Substitutions in a nanobody designed against a bacterial ester cyclase

The target is a bacterial ester cyclase, with the sequence: MPEADNQAILIHFIEQIWNQGNFDDVESVVAPRYTIHRDPGDPWEGQTLDRETFKKRVLYSRTAFPDLRFIIEEVVAAAGKVAIGWYFTGTHRGDLPGVPASGQKINMPGLTIYYFNQGQISGHWQVIDRLGFLAQVGLLGNL

The starting nanobody, numbered sequentially along its chain, is: EVQLVESGGGVVQPGGSLRLSCVASRINYELELIAWYRQTPGNQRDWLATILRSGRKFYADSVKGRFTVSRDNAKNTVYLQMNSLRPEDTALYYCRDYLYGYWGQGTLVTVSS

Computed backbone of the complex, before any changes:
Amino acid sequence: MPEADNQAILIHFIEQIWNQGNFDDVESVVAPRYTIHRDPGDPWEGQTLDRETFKKRVLYSRTAFPDLRFIIEEVVAAAGKVAIGWYFTGTHRGDLPGVPASGQKINMPGLTIYYFNQGQISGHWQVIDRLGFLAQVGLLGNL
Amino acid sequence: EVQLVESGGGVVQPGGSLRLSCVASRINYELELIAWYRQTPGNQRDWLATILRSGRKFYADSVKGRFTVSRDNAKNTVYLQMNSLRPEDTALYYCRDYLYGYWGQGTLVTVSS
């Protein structure tokens, strides 16, 4: 069933590509063109990436958080999409736009809708708890 | 509560073949999204292959062309066929259930003359 397959592909994708930084199967699981439909604050928001640029985006995050881990908490698969509610853990060791490396341990939730095309991930729509992130790295000192 | 159980490990000469099996410890636990890993002493577990319930498969570059993952859903079993074995394939081999995070206890493969 395409929906169950898409969910399984996404679970594999999160573990190997994001959590482990293993790019061996990017060409199998990621579509040749990957569109970031909405992701406020992401440097690539609104762009369509090729696989090389997609890998660079993952490496950008893993450089900022070398120990990052996404934990999937909720999954809904329908209509050629897989939506996940997740939480993120990581230590903030690299600079992000406007946010110098803080050394802080970060825990924050997010929600991502992944788009699928012929059994490959072709893009996402994402929001994350950026206010919570900024508070944890000390950029919202009056919270 | 559920354990995955690997079997089929052993000692083989270079160039030989082995077939590993992965089953659940409980009859009513249906294998879904299974991956194979291996571990050498002092190192983290390395991912080798993943198989979906549909039979779709993914492989690490290090084993493409030599290892084949497969499944028999009627027997609720996942296999790893390892061909053209080399001494560097010597490791403890694990299966892992990605859906619930279960691991097996491992089966030892030794490739030596």

All structures here are computed models of the complex, and every binding outcome is a prediction drawn from them, not a measurement.

The first candidate changes lysine 57 to threonine and phenylalanine 58 to lysine in the binder's CDR2. Lys57 has no steady target contact, while Phe58 rests against the target's His12, Ser28 and Val29. Taken together, the substitutions appear to disfavor predicted binding strongly. The binder adopts a different pose, in which Lys58 only grazes the target's Pro97 and Thr57 remains free. A flexible, charged chain probably cannot replace the aromatic ring. The starting design remains the template on which candidates are built.

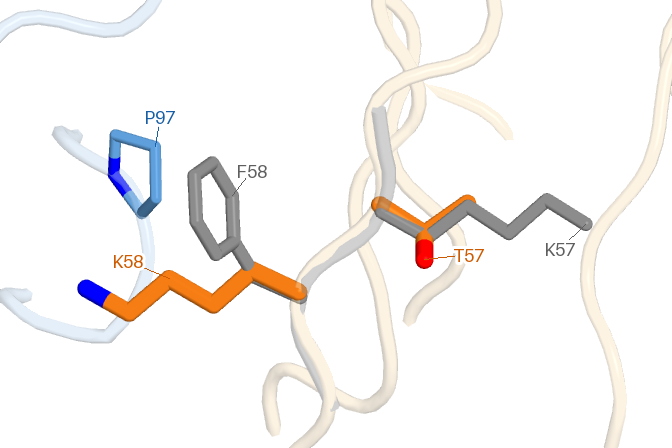
Lysine 57 to threonine and phenylalanine 58 to lysine near the target's Pro97, with old side chains gray, new ones orange and target residues blue. These views use one predicted model apiece and draw its polar contacts as dashes; the discussion ignores those that don't recur across predictions.

The next candidate changes leucine 33 to tyrosine in CDR1 and serine 54 to asparagine in CDR2. Leu33 lies against the target's helical Ala8 and Ile11, and Ser54 hydrogen-bonds to its Asp5. The pair leaves the nanobody a much weaker predicted binder, with no reliable placement on the target. Tyrosine may be too bulky beside the helix, although the asparagine could also contribute.

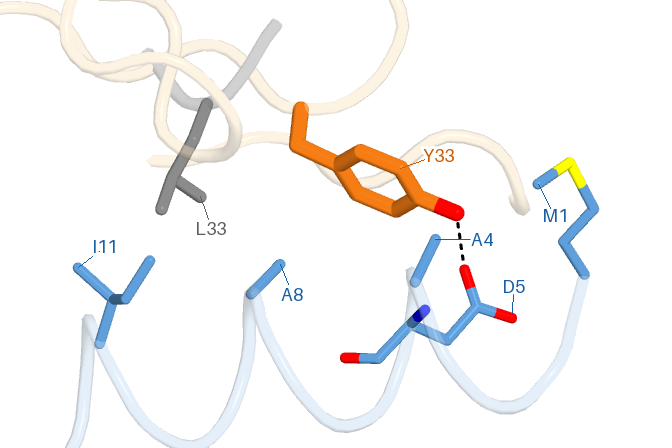
Leucine 33 to tyrosine, with the target's Ala4, Asp5, Ala8 and Ile11.

Another candidate changes arginine 56 to phenylalanine in CDR2 and tyrosine 98 to isoleucine in CDR3. Arg56 hydrogen-bonds to the target backbone at Ser28 and Gly119; Tyr98 contacts the target's His12 and Glu15 and hydrogen-bonds to its Gln16. Predicted binding falls sharply, and the model finds no convincing pose. Neither new side chain can form hydrogen bonds, which plausibly explains the loss.

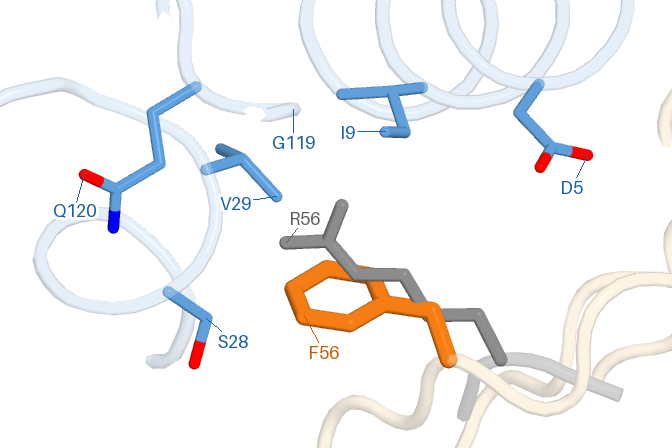
Arginine 56 to phenylalanine, with the target's Ser28, Val29 and Gly119.

The following candidate changes only leucine 33 to alanine, shortening the side chain that meets the target's Ala8 and Ile11. After this substitution, the binder is predicted to bind more tightly. Ala33 merely brushes Ala8, and the binder's Tyr37 and Thr50 lose their hydrogen bonds to the target's Gln16 and His12. In exchange, Tyr98 lies against the target's Ala8 and Ile11 and hydrogen-bonds to His12, Leu99 reaches the target's Ala4, and Phe58 reaches its Ile9. The smaller residue apparently lets CDR3 settle onto the helix. This candidate becomes the template.

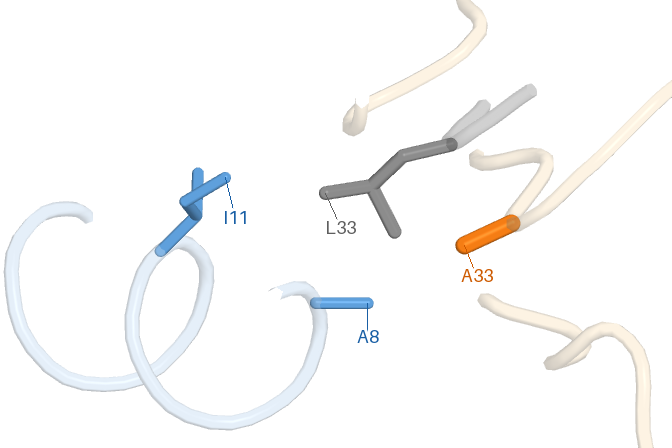
Leucine 33 to alanine, with the target's Ala8 and Ile11.

Next, asparagine 28 to aspartate alters a CDR1 residue with no steady target contact. With this substitution, the template is expected to be roughly matched as a binder. Asp28 also stays clear of the target, so its charge probably has little to act on. The template keeps Asn28.

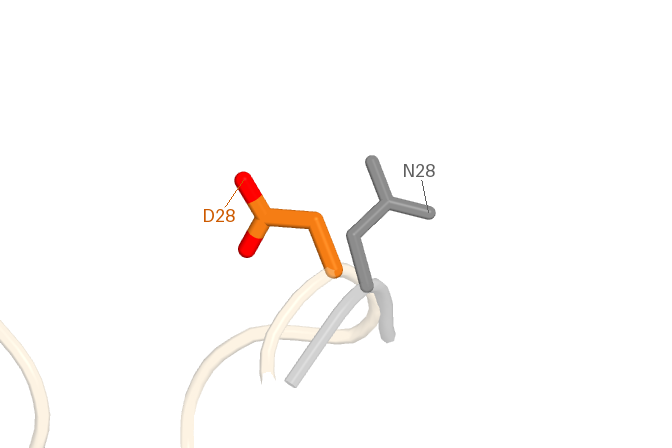
Asparagine 28 to aspartate, with no target residue close enough to be drawn.

A further candidate combines alanine 33 to valine with threonine 50 to glutamine and leucine 52 to tyrosine, both in CDR2. Ala33 and Thr50 lightly touch the target's Ala8 and His12, respectively, and Leu52 sits against its Asp5 and Ile9. If these substitutions are made, predicted binding goes down steeply. No trustworthy pose emerges. All three enlarge side chains facing the same helix, so crowding is a reasonable inference.

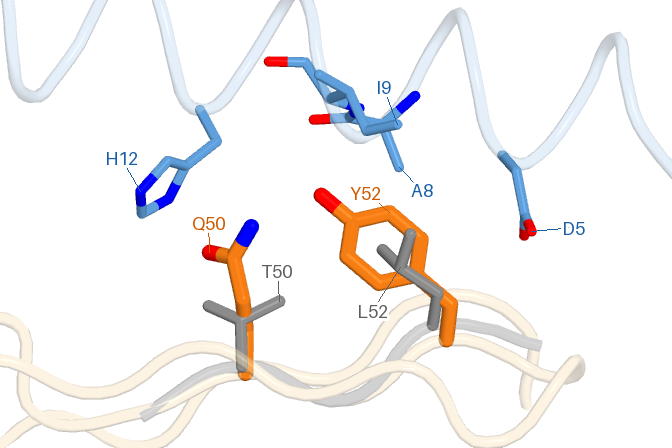
Leucine 52 to tyrosine and threonine 50 to glutamine, with the target's Asp5, Ala8, Ile9 and His12.

Threonine 50 to asparagine, phenylalanine 58 to histidine and tyrosine 98 to glutamine are then tried together. Thr50 grazes the target's His12, Phe58 covers its Ile9, Ser28 and Val29, and Tyr98 spans its Ala8, Ile11 and His12. As a group, they appear to disfavor binding heavily in the model, which cannot place the binder with confidence. Exchanging two large aromatic rings for smaller, more polar groups probably removes much of the hydrophobic contact.

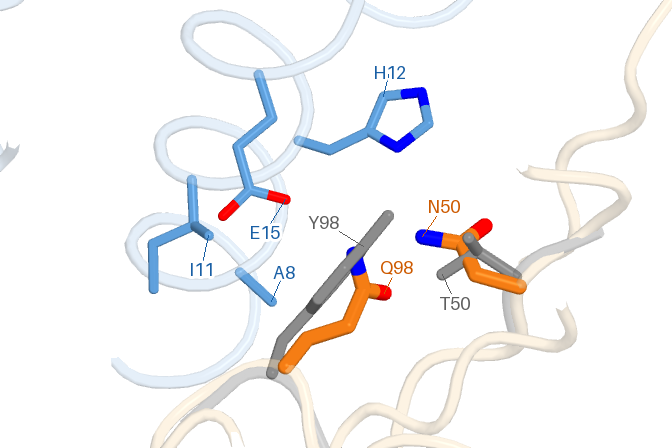
Tyrosine 98 to glutamine and threonine 50 to asparagine, with the target's Ala8, Ile11, His12 and Glu15.

The next candidate carries asparagine 28 to aspartate, arginine 53 to glutamine in CDR2 and tyrosine 100 to glycine in CDR3. Only Arg53 touches the target, faintly, at Asp5. The combination leaves the nanobody a stronger predicted binder. Gln53 hydrogen-bonds to Asp5 through its backbone, while Asp28 and Gly100 make no steady contact. Asp28 was neutral alone, so the gain may come from a better-seated CDR2, a more flexible CDR3 or both. All three substitutions enter the template.

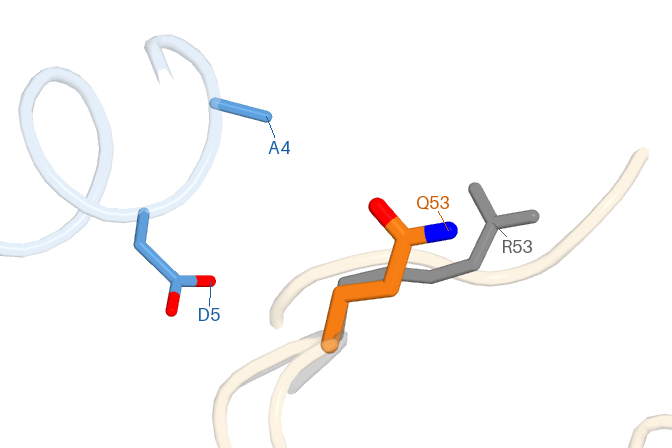
Arginine 53 to glutamine, with the target's Ala4 and Asp5.

Glutamate 32 to arginine in CDR1 is then paired with lysine 57 to threonine; neither original residue contacts the target steadily. Predicted binding after these substitutions is improved. Arg32 just reaches the target's Ala4, Thr57 stays free, and Phe58 trades contact with the target's Ile9 for His12. These small shifts do not clearly explain the gain, though a positive charge may suit the acidic start of the target chain. Both substitutions join the template, and the tolerance of Thr57 suggests that Lys58 was the liability in the first candidate.

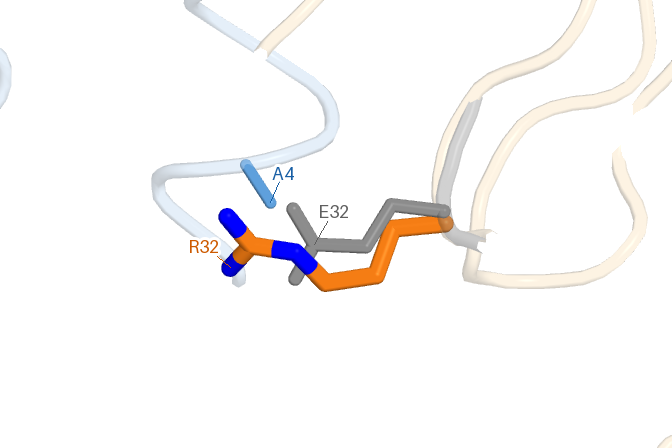
Glutamate 32 to arginine, with the target's Ala4.

Another candidate changes alanine 33 to isoleucine and glutamine 53 to arginine. Ala33 skims the target's Ala8, and the backbone of Gln53 bonds to its Asp5. After these substitutions, the binder is expected to bind far more loosely. Ile33 contacts Ala8 and Ile11, and the starting design's Tyr37 and Thr50 hydrogen bonds return. However, Arg53 loses Asp5, as do Leu52 and the Ser54 backbone, and framework Gln44 loses a hydrogen bond to the target's Gln20. Bulk at position 33 may push the binder back toward its earlier seating, although the arginine's share is unknown.

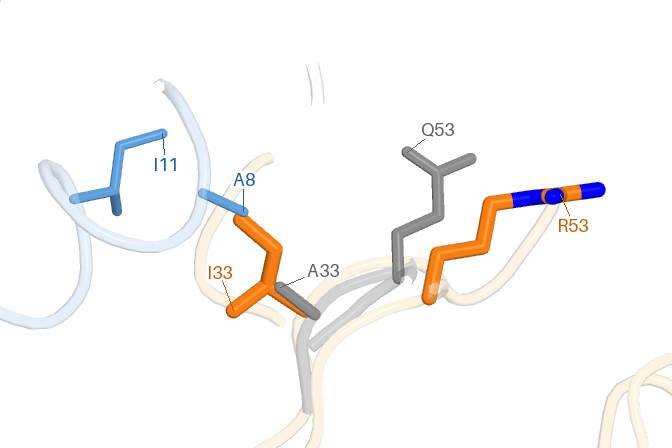
Alanine 33 to isoleucine and glutamine 53 to arginine, with the target's Ala8 and Ile11.

In CDR3, tyrosine 98 to histidine is tried with leucine 99 to methionine. Tyr98 covers the target's Ala8, Ile11 and His12, hydrogen-bonding to the last, and Leu99 lies along its Ala4, Gln7 and Ala8. With these substitutions, the template is predicted to be much the better binder. His98 only grazes Ala8 and Ile11, and Met99 shifts to Gln7 and Ile11. The Gln44 hydrogen bond disappears, as does the salt bridge from the binder's Arg96 to the target's Glu15. The smaller ring probably fails to hold the loop against the helix.

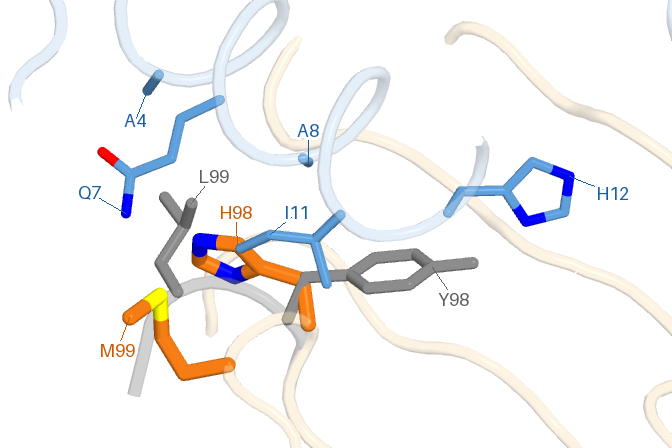
Tyrosine 98 to histidine and leucine 99 to methionine, with the target's Ala4, Gln7, Ala8, Ile11 and His12.

Leucine 52 to asparagine alone replaces the side chain resting on the target's Asp5 and Ile9. If this substitution is made, predicted binding drops drastically. The binder has no dependable pose. Asparagine is close to leucine in size but polar, which suggests that the site beside Ile9 needs a hydrophobic partner.

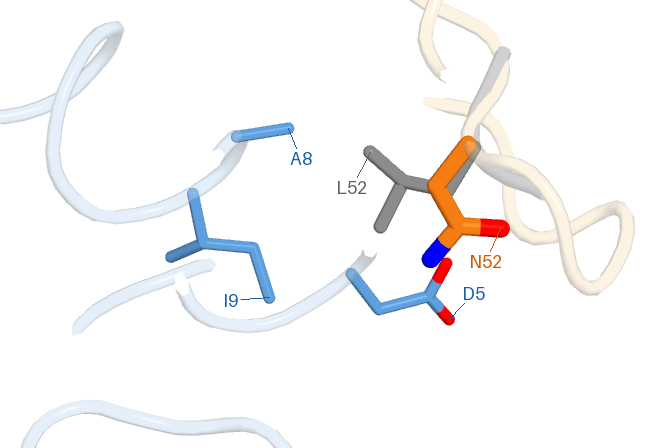
Leucine 52 to asparagine, with the target's Asp5, Ala8 and Ile9.

The next candidate changes arginine 56 to aspartate and phenylalanine 58 to lysine. Arg56 bonds to the target backbone at Ser28 and Gly119, and Phe58 covers the target's His12, Ser28 and Val29. Together, the substitutions appear to disfavor modeled binding severely, and no credible pose results. Aspartate cannot donate hydrogen bonds to backbone carbonyls, and lysine again removes the ring, so either could be responsible.

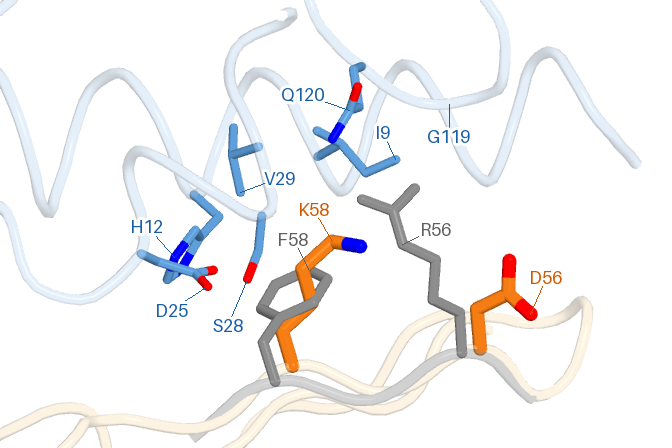
Phenylalanine 58 to lysine and arginine 56 to aspartate, with the target's His12, Ser28, Val29 and Gly119.

Glutamine 53 to arginine is then combined with arginine 56 to methionine, altering the residues that bond to the target's Asp5 and to its Ser28 and Gly119 backbone. This leaves the nanobody a far weaker predicted binder. Arg53 keeps the backbone bond to Asp5 and meets the target's Met1, but Met56 lies against Ser28 without hydrogen bonding. The binder's Gln44, Trp47 and Phe58 also lose the target's Gln20, Asp25 and Ser28, respectively. The missing donor at position 56 is a plausible cause, though it is not isolated.

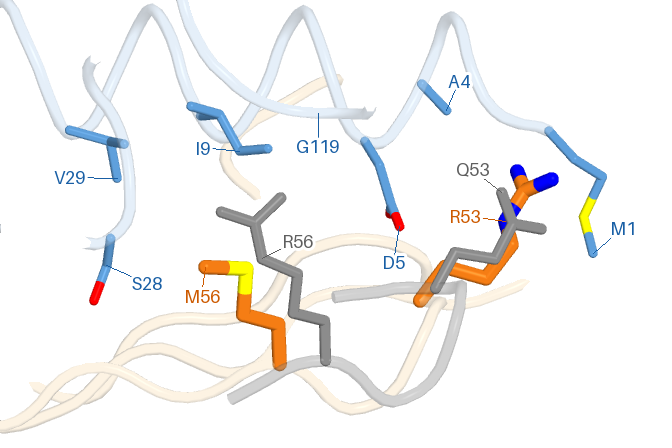
Arginine 56 to methionine and glutamine 53 to arginine, with the target's Met1, Asp5, Ser28 and Gly119.

Arginine 56 to lysine tests the same link to the target's Ser28 and Gly119 on its own. Predicted binding is essentially unchanged. Lys56 keeps the bond to the Ser28 backbone but not the one to Gly119, so a long, positively charged donor reaching Ser28 seems sufficient. The template retains arginine.

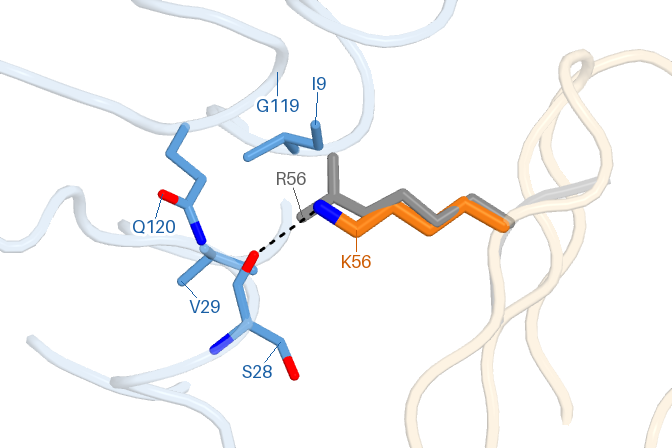
Arginine 56 to lysine, with the target's Ser28, Val29 and Gly119.

Arginine 96 to aspartate reverses the charge of the CDR3 residue that forms a salt bridge with the target's Glu15. After this substitution, the binder is predicted to bind about as before. Asp96 makes no steady contact, implying that the bridge adds little, perhaps because water competes for both charges. Arg96 stays in the template.

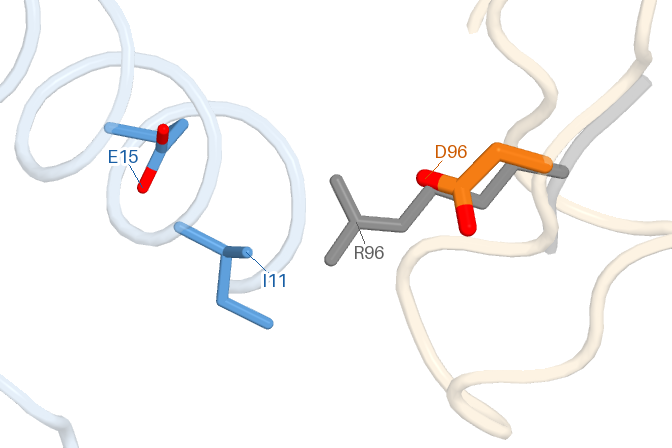
Arginine 96 to aspartate, with the target's Ile11 and Glu15.

A further candidate joins serine 54 to arginine, arginine 56 to lysine and phenylalanine 58 to tyrosine. Ser54 holds the target's Asp5 through both backbone and side chain, Arg56 bonds to its Ser28 and Gly119, and Phe58 covers its His12, Ser28 and Val29. With these substitutions, the template is expected to be by far the better binder. The pose shifts: Arg54 only skims the target's Met1, Pro2 and Asp5, Lys56 loses hydrogen bonding, and Tyr58 leaves His12. Since Lys56 was tolerated alone, the long arginine or the added tyrosine hydroxyl probably displaces the loop.

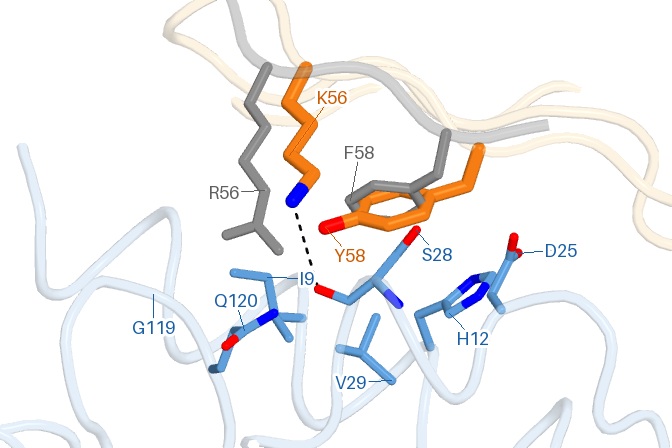
Phenylalanine 58 to tyrosine and arginine 56 to lysine, with the target's His12, Ser28, Val29 and Gly119.

The best design is therefore the template carrying Asp28, Arg32, Ala33, Gln53, Thr57 and Gly100. Its interface is modeled with confidence, and it is predicted to bind far better than the starting design.

Its sequence is: EVQLVESGGGVVQPGGSLRLSCVASRIDYELRAIAWYRQTPGNQRDWLATILQSGRTFYADSVKGRFTVSRDNAKNTVYLQMNSLRPEDTALYYCRDYLGGYWGQGTLVTVSS

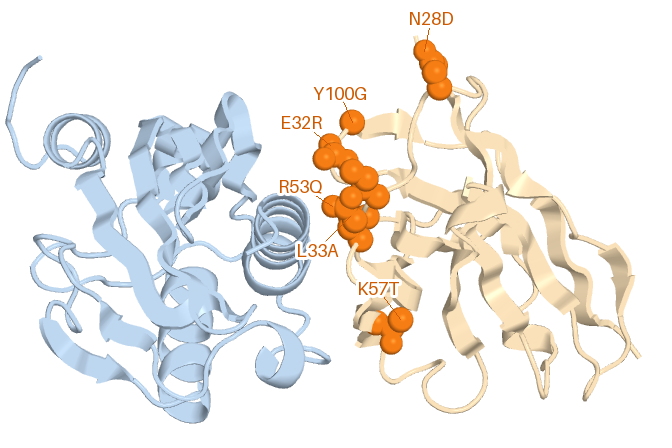
The final complex, with the target pale blue, the binder pale orange and the side chains that differ from the start as orange spheres.

The predictions favor a binder that covers the target's helix from Ala4 to His12 with hydrophobic side chains: leucine at 52 against Ile9, tyrosine at 98 across Ala8, Ile11 and His12, and leucine at 99 beside Ala4 and Ala8. Phenylalanine at 58 links His12 to the target's Ser28 and Val29, and a small alanine at 33 seems to leave room for this arrangement. Around that core, the models favor Ser54 and the Gln53 backbone bonding to the target's Asp5, and arginine or lysine at 56 bonding to its Ser28 backbone. Framework Gln44, Trp47 and Asp61 also contact the target but were not varied, while the Arg96 salt bridge appears dispensable. The predictions argue against a polar residue at 52 and, with less certainty because these substitutions came in groups, against bulk at 33 or 54, loss of the donor at 56, and replacement of Phe58 or Tyr98.